# Shaping a nanobody against a C40 family peptidase

The target is a C40 family peptidase from Hyphomicrobiales.

Target sequence: MTHWSGAYVGLPWRAGGRDAQGCDCWGLVRLIYQDVAKIALDPLNGLYVTAEEREDIAAIVAGEMAHGPWFPIEPGAECELDVLLFRCLGLQSHVGVVAGRGLMLHATAGQTSCIERYQDGRWRPRLSGIFRHRDAR

Starting nanobody, numbered sequentially rather than by an antibody scheme: QVQLQESGGGLVQAGGSLRLSCAASGSISRIYFMGWYRQAPGKQREFVAISGINKIDYAGSVKGRFTISRDNAKNTVYLQMNSLEPEDTAVYYCNVMTLKDMYWGQGTQVTVSA

Modelled complex:
């Protein structure tokens, strides 16, 4: 049986992108939630274009995570489809999706989407929070 | 830099009540949520309650007995704990998310005797 995350590896990056022909970090989360969880997340469109908008991105992401359907999960208790929130340059501006057993799926500028470990290596010290959508299984 | 000051823990008999407080101070940008977690001996830290944007939510085990509230002018969150049982014994931690980071308090011990 092929794990769902395989369909989302290798997708091209596009700032503000929201589909398989190009997505950014939130776009990838939204695509997975639509396809796998059958949940429509807020697209957060048009509010950021470049890394220079990092404060706006952080505010938008923090607002989304504090929105009603999300609640924080203690590290170690996370499950597939939980959303990981990371610090980048001092701001909580990057997200990924738990793919299971310490692995995440995420999209970073300049790369195609990929699976990486978040419980060790370069992403561990950047992990700021973990969030579960109320309607996700 | 944000500091969290928890208070209100202690020893109480089963059926009793306690009220926890957590005040945030320091260089506080916008606060997005404030909440409570707890960790019983030998167990993982677990969610208790959260007050976020347009949302208050509780763990199933405390719903109806615990009430979270906030005083936004003082950047303070409260947890009113009624009908306490021995299984509520734990260290209770305050949790705050701002624009820049998530912060955790040092914890306050709550002990419920039979």
């Amino acid at each position: 049986m092929t794990h769902w995350s395989g369909a989302y590896v290798g997708l091209p990056w596009r700032a503000g992108g929201r589909d398989a022909q190009g997505c950014d970090c939130w776009g990838l989360v939204r695509l997975i939630y639509q396809d796998v969880a059958k949940i429509a997340l807020d697209p957060l469109n048009g509010l950021y274009v470049t890394a220079e908008e990092r404060e706006d991105i952080a505010a938008i992401v923090a607002g989304e995570m504090a929105h009603g359907p999300w609640f924080p999960i203690e590290p170690g208790a996370e499950c597939e489809l939980d959303v990981l929130l990371f610090r980048c340059l001092g701001l909580q501006s990057h997200v990924g999706v738990v793919a299971g057993r310490g692995l995440m799926l995420h999209a970073t500028a300049g790369q195609t989407s990929c699976i990486e470990r978040y419980q060790d290596g370069r992403w561990r010290p950047r992990l700021s929070g973990i969030f579960r959508h109320r309607d996700a299984r | 830099q944000v500091q969290l000051q928890e208070s209100g823990g202690g020893l109480v008999q089963a059926g009793g009540s306690l009220r926890l407080s957590c005040a945030a101070s320091g260089s506080i940008s916008r606060i997005y949520f404030m909440g409570w977690y707890r960790q019983a001996p030998g167990k993982q830290r677990e969610f208790v309650a959260i007050s976020g944007i347009n949302k208050i939510d509780y763990a199933g085990s405390v719903k109806g007995r615990f009430t979270i509230s906030r005083d936004n002018a003082k950047n303070t969150v409260y947890l009113q704990m009624n009908s306490l049982e021995p299984e509520d014994t734990a260290v209770y931690y305050c949790n705050v998310m701002t624009l820049k980071d998530m912060y955790w308090g040092q914890g306050t011990q709550v002990t419920v005797s039979a």

All structures and binding outcomes here are computed predictions, not measurements.

## Charged contacts and their neighbours

Is the binder substitution Asp101Tyr favourable or unfavourable for binding? Unfavourable, by prediction. In the starting design, our baseline, Asp101 in CDR3 forms a salt bridge with the target's Arg87. Tyrosine replaces that negative charge with a bulky neutral ring, and the mutant cannot be placed reliably on the target. Losing the charge pair is a likely cause.

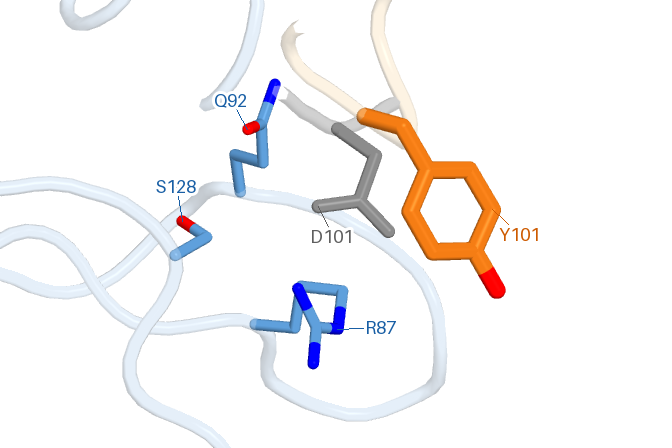
Asp101Tyr, with the old side chain in gray, the new one in orange and target residues Arg87, Gln92 and Ser128 in blue. Throughout, dashed lines are the polar contacts of just the one model drawn; the description keeps to bonds found in a majority of the models.

Does Ile56Lys/Asp57Glu in CDR2 reduce binding to the target? Yes, predicted binding falls. The binder's Ile56 has no consistent partner, while Asp57 makes a salt bridge with the target's Arg134. Glutamate keeps the charge but carries it farther out, and the adjacent lysine might repel the arginine. The mutant's position is uncertain, and either substitution could be responsible.

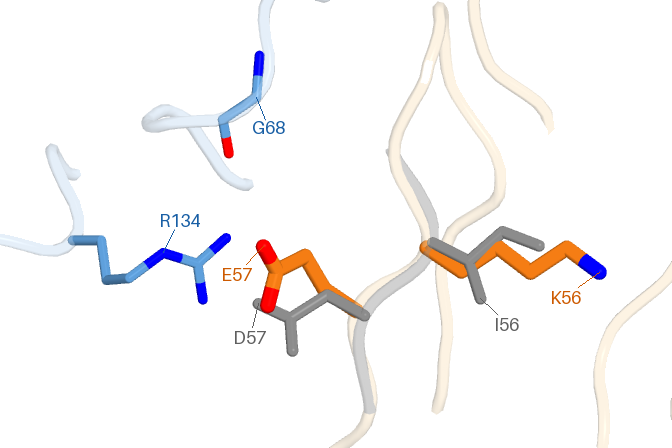
Ile56Lys/Asp57Glu laid onto the baseline pose, near target Gly68 and Arg134.

Does the nanobody bind better with Tyr32Lys/Ile50Trp? No, it is expected to bind worse. Tyr32 in CDR1 lies against Ala62, Gly63 and Ala66 of a target helix, and Ile50 in CDR2 rests on the target's Pro72. Such small helix residues offer a surface suited to a ring, with little to satisfy a charge, and tryptophan may be too large beside the proline. No dependable complex emerges to separate these explanations.

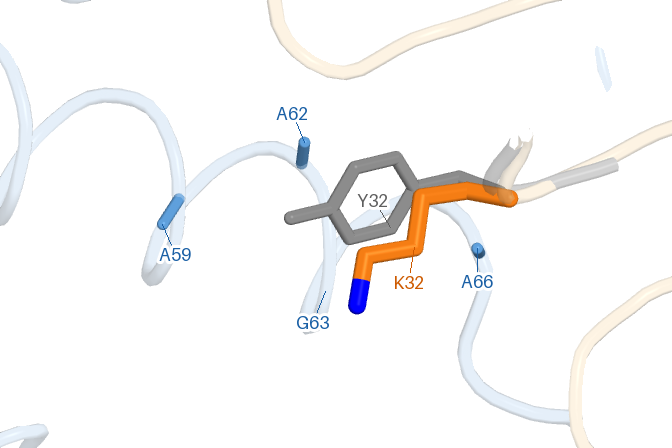
Tyr32Lys laid onto the baseline pose, beside target Ala59, Ala62, Gly63 and Ala66.

Does the Asp101Gly mutant show enhanced affinity over the baseline? No, its modelled affinity is diminished. Glycine has no side chain to pair with the target's Arg87, and the binding mode becomes unclear. Since both a large and a tiny neutral residue do worse here, the missing carboxylate is a likelier explanation than size.

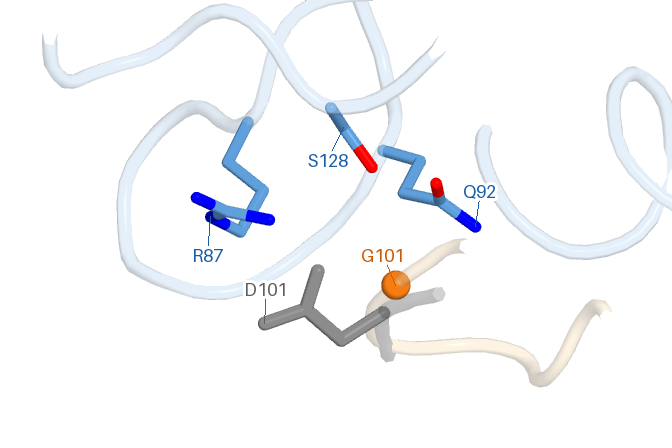
Asp101Gly with target Arg87, Gln92 and Ser128.

Is Lys55Gly/Leu99Asp favourable or unfavourable? It is computed to be unfavourable. Lys55 in CDR2 hydrogen-bonds to the backbone of the target's Gly68. Leu99 in CDR3 touches the target's Ala58, Ala59 and Leu91, and its backbone bonds to the target's Gln92. The mutant has no convincing placement. Removing a hydrogen-bond donor could hurt, as could bringing a charge to a nonpolar patch.

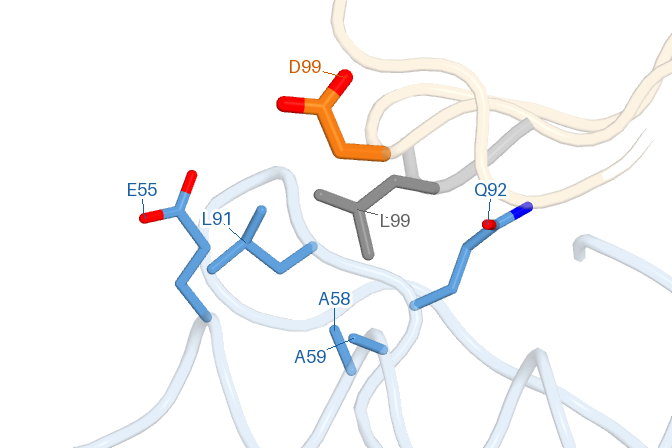
Leu99Asp among target Glu55, Ala58, Ala59, Leu91 and Gln92.

Does Lys55Ser alone reduce binding? Yes, the prediction is weaker, so the starting design remains the baseline. Serine can donate a hydrogen bond, but it is probably too short to reach the target backbone at Gly68 as lysine does. This remains an inference, because the mutant's orientation is poorly defined.

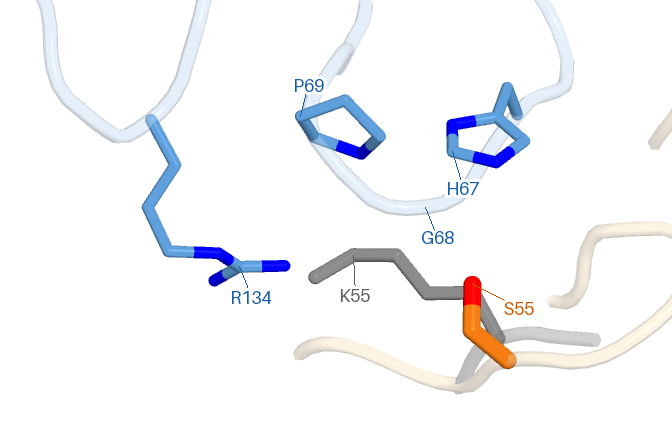
Lys55Ser laid onto the baseline pose, near target His67, Gly68, Pro69 and Arg134.

## The nonpolar surface around the target's Phe131 and Pro72

Does the nanobody bind better with Met97Phe? Yes, it is predicted to, and this mutant becomes the baseline. Met97 in CDR3 touches the target's Ala62 and Phe131. Phenylalanine keeps both and also reaches the target's Met65, Ala66, Leu85 and Gln92, so the broad ring appears to fill the space between helix and strands more completely.

The surroundings adjust as well. The binder's Met102 gains contact with target Pro72, while its Ile53 lets go of target Ala66 and its Arg45 loses a backbone hydrogen bond to target Glu74.

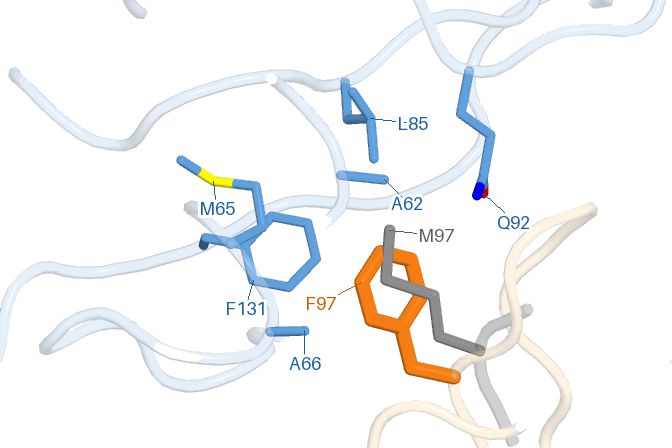
Met97Phe among target Ala62, Met65, Ala66, Leu85, Gln92 and Phe131.

Does adding Asn95Phe enhance affinity over this baseline? Yes, computed affinity is enhanced, and Phe95 is carried forward with Phe97. Asn95 in CDR3 only grazes the target's Pro72, whereas phenylalanine sits firmly against it. Aromatic rings pair well with proline rings, which plausibly explains the gain. The binder's Trp104 also picks up target Ile73, although its Tyr32 and Phe97 leave target Ala62 and its Tyr37 no longer lies against Pro72.

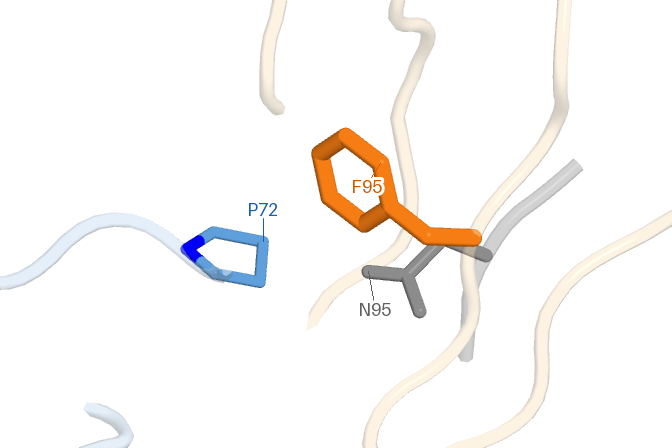
Asn95Phe beside target Pro72.

Is Ile50Leu favourable or unfavourable? The prediction is unfavourable, so isoleucine stays. In the present baseline, the binder's Ile50 leans on the target's Phe71. Leucine gives up that contact and merely brushes target Pro72, and the binder's Lys55 loses a hydrogen bond to the backbone of target Met65. Leucine and isoleucine are the same size, so the position of the branch seems to matter.

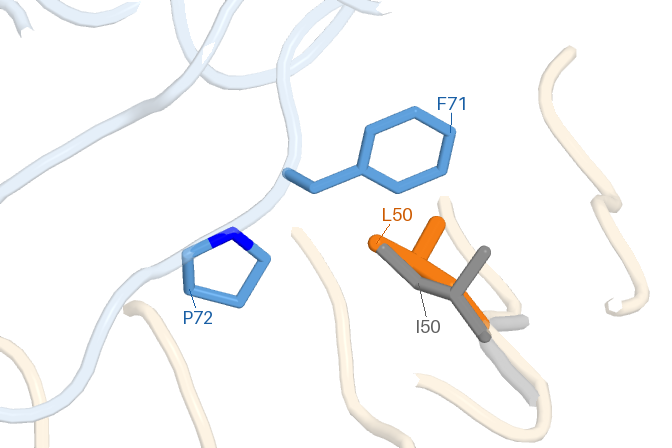
Ile50Leu with target Phe71 and Pro72.

Does Phe95Leu/Met102Gln reduce binding? Yes, modelled binding drops sharply. Both CDR3 residues press on the target's Pro72 in the baseline, and the mutant finds no reliable fit. Leucine lacks the aromatic face and glutamine is more polar than methionine, so together they probably weaken the nonpolar cover over the proline. We cannot say how much each contributes.

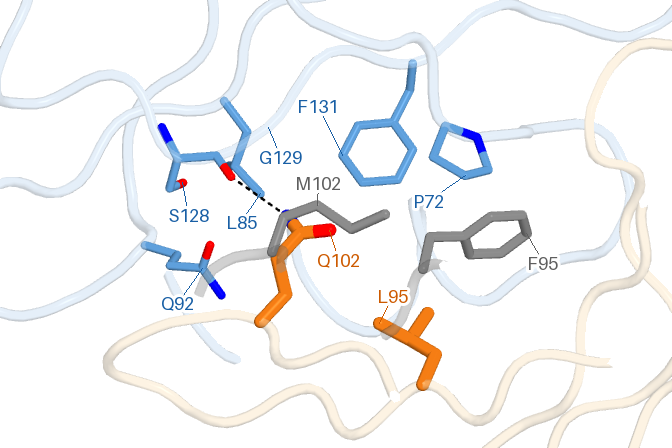
Phe95Leu/Met102Gln with target Pro72, Leu85, Gln92, Ser128 and Phe131.

## CDR2 at the helix end, CDR3 across the strands

Does the nanobody bind better with Ile53Thr/Lys55Arg? Yes, better by prediction, and both substitutions join the baseline. Ile53 touches the target's His67, while threonine has no lasting contact. Lys55 by now hydrogen-bonds to the target backbone at Met65, Ala66, Gly68 and Trp70. Arginine bonds at Ala66, His67, Gly68 and Trp70, and also lies against His67 and Gly68. Its flat, donor-rich end should suit the carbonyls exposed where a helix turns into a loop.

Elsewhere, the binder's Tyr32 and Phe97 regain target Ala62, and its Tyr37 returns to Pro72. Its Ile50 loses target Phe71, and Phe97 loses target Gln92. This mutant alone cannot assign the gain to either substitution.

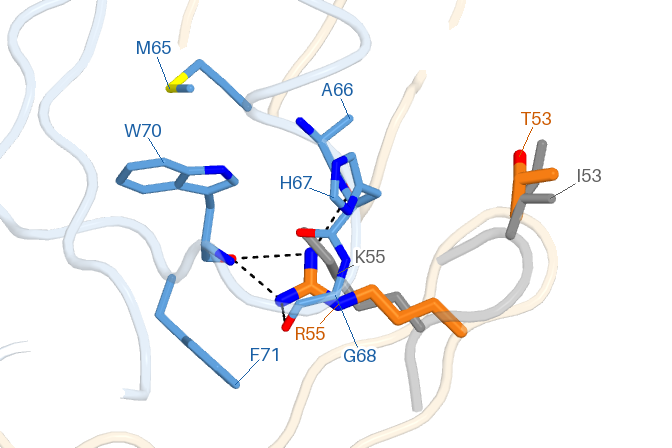
Ile53Thr/Lys55Arg beside target Met65, Ala66, His67, Gly68 and Trp70.

Does the Arg55Gly/Phe97Tyr mutant show enhanced affinity? No, its expected affinity is greatly diminished. Glycine removes the side chain that grips the target backbone around Gly68. Tyrosine adds a hydroxyl to a ring surrounded by the target's nonpolar Ala62, Met65, Ala66, Leu85 and Phe131. Either could be costly, and there is no trustworthy structure to help tell them apart.

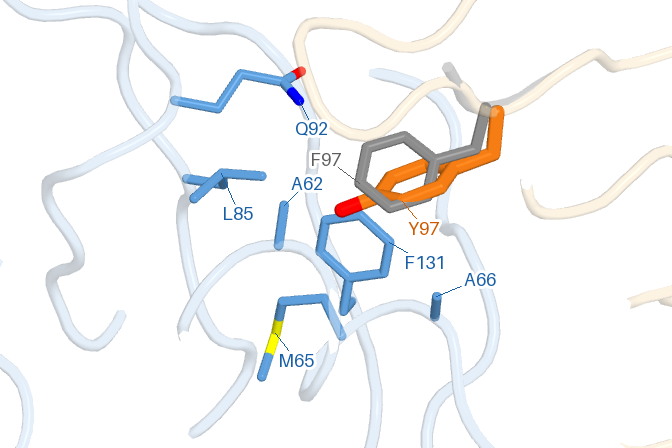
Phe97Tyr laid onto the baseline pose, among target Ala62, Met65, Ala66, Leu85 and Phe131.

Is Phe97Leu/Asp101Glu favourable or unfavourable? It is predicted to be strongly unfavourable. Leucine probably underfills the space that Phe97 occupies beside the target's Phe131. Asp101 now combines its salt bridge to target Arg87 with a hydrogen bond to target Ser128 and a backbone bond to target Gln92, an arrangement that a longer acid may strain. The mutant's placement is too doubtful to confirm either idea.

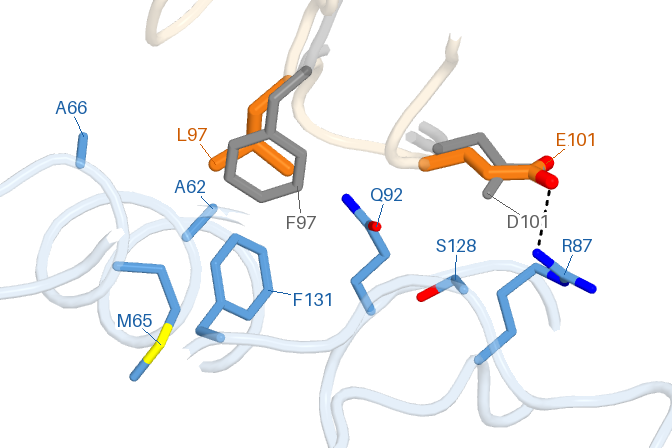
Phe97Leu/Asp101Glu with target Met65, Arg87, Gln92, Ser128 and Phe131.

Does Asp101Glu/Met102Asn reduce binding? Yes, computed binding falls steeply. Despite having the same charge as aspartate, Glu101 only skims the target's Arg87 and Gln92, losing the salt bridge and hydrogen bonds. Asn102 trades methionine's contacts with target Pro72 and Phe131 for hydrogen bonds to target Gln92 and the Ser128 backbone.

The binder's Leu99 also loses its bond to Gln92, and its Phe97 and Trp104 each give up some packing, while its Tyr32, Ile50 and Leu99 gain some. The new contacts apparently cannot replace the old ones.

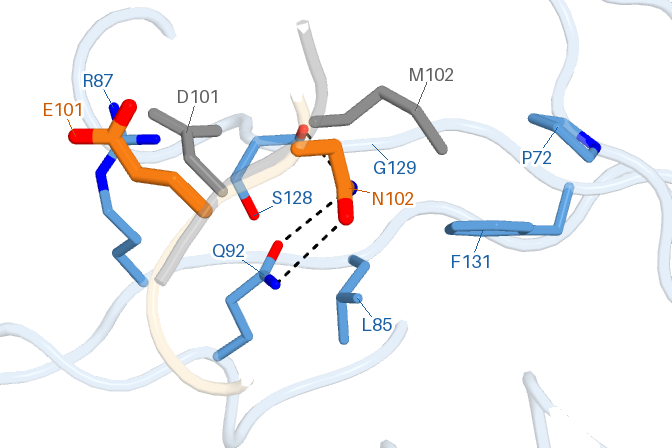
Asp101Glu/Met102Asn with target Pro72, Arg87, Gln92, Ser128 and Phe131.

Does the nanobody bind better with Arg55Lys? No, it is modelled to bind worse, so arginine stays. Lysine still bonds to the target backbone at Ala66, Gly68 and Trp70, but misses the bond to His67 and the close fit against His67 and Gly68. Because the binder's Thr53 is unchanged, this comparison isolates a benefit of arginine beyond its positive charge.

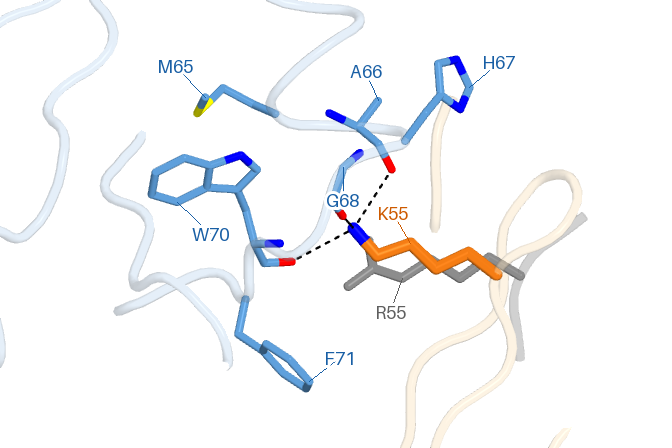
Arg55Lys beside target Ala66, His67, Gly68 and Trp70.

## What this target wants from a binder

The best design carries Ile53Thr/Lys55Arg/Asn95Phe/Met97Phe. It is predicted to bind far better than the start, with a confidently modelled interface.

Final sequence: QVQLQESGGGLVQAGGSLRLSCAASGSISRIYFMGWYRQAPGKQREFVAISGTNRIDYAGSVKGRFTISRDNAKNTVYLQMNSLEPEDTAVYYCFVFTLKDMYWGQGTQVTVSA

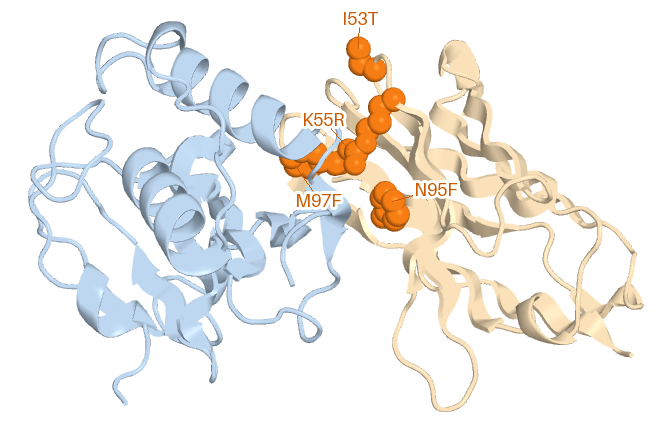
The final complex, with the target in pale blue, the binder in pale orange and the side chains that differ from the start as orange spheres.

The predictions favour an aromatic centre in CDR3, with Phe97 between the target's helix and Phe131, and Phe95 on the target's Pro72. They also favour precise polar anchors on either side: Arg55 along the target backbone from Ala66 to Trp70, and Asp101 at the target's Arg87, Gln92 and Ser128. The binder's Phe33, Tyr37, Met102 and Trp104 complete the cover over Pro72, and its Tyr32 lies on the helix. Thr53 has no demonstrated benefit of its own.

In the binder, the predictions argue against removing the charge at 101, shortening the side chain at 55, or exchanging Ile50 for leucine. With less certainty, since these come only from paired substitutions, they discourage glutamate at 101, leucine at 95 or 97, and more polar residues at 32, 97, 99 or 102. On this surface, a side chain's shape and reach appear to matter even when its charge or hydrophobicity is preserved.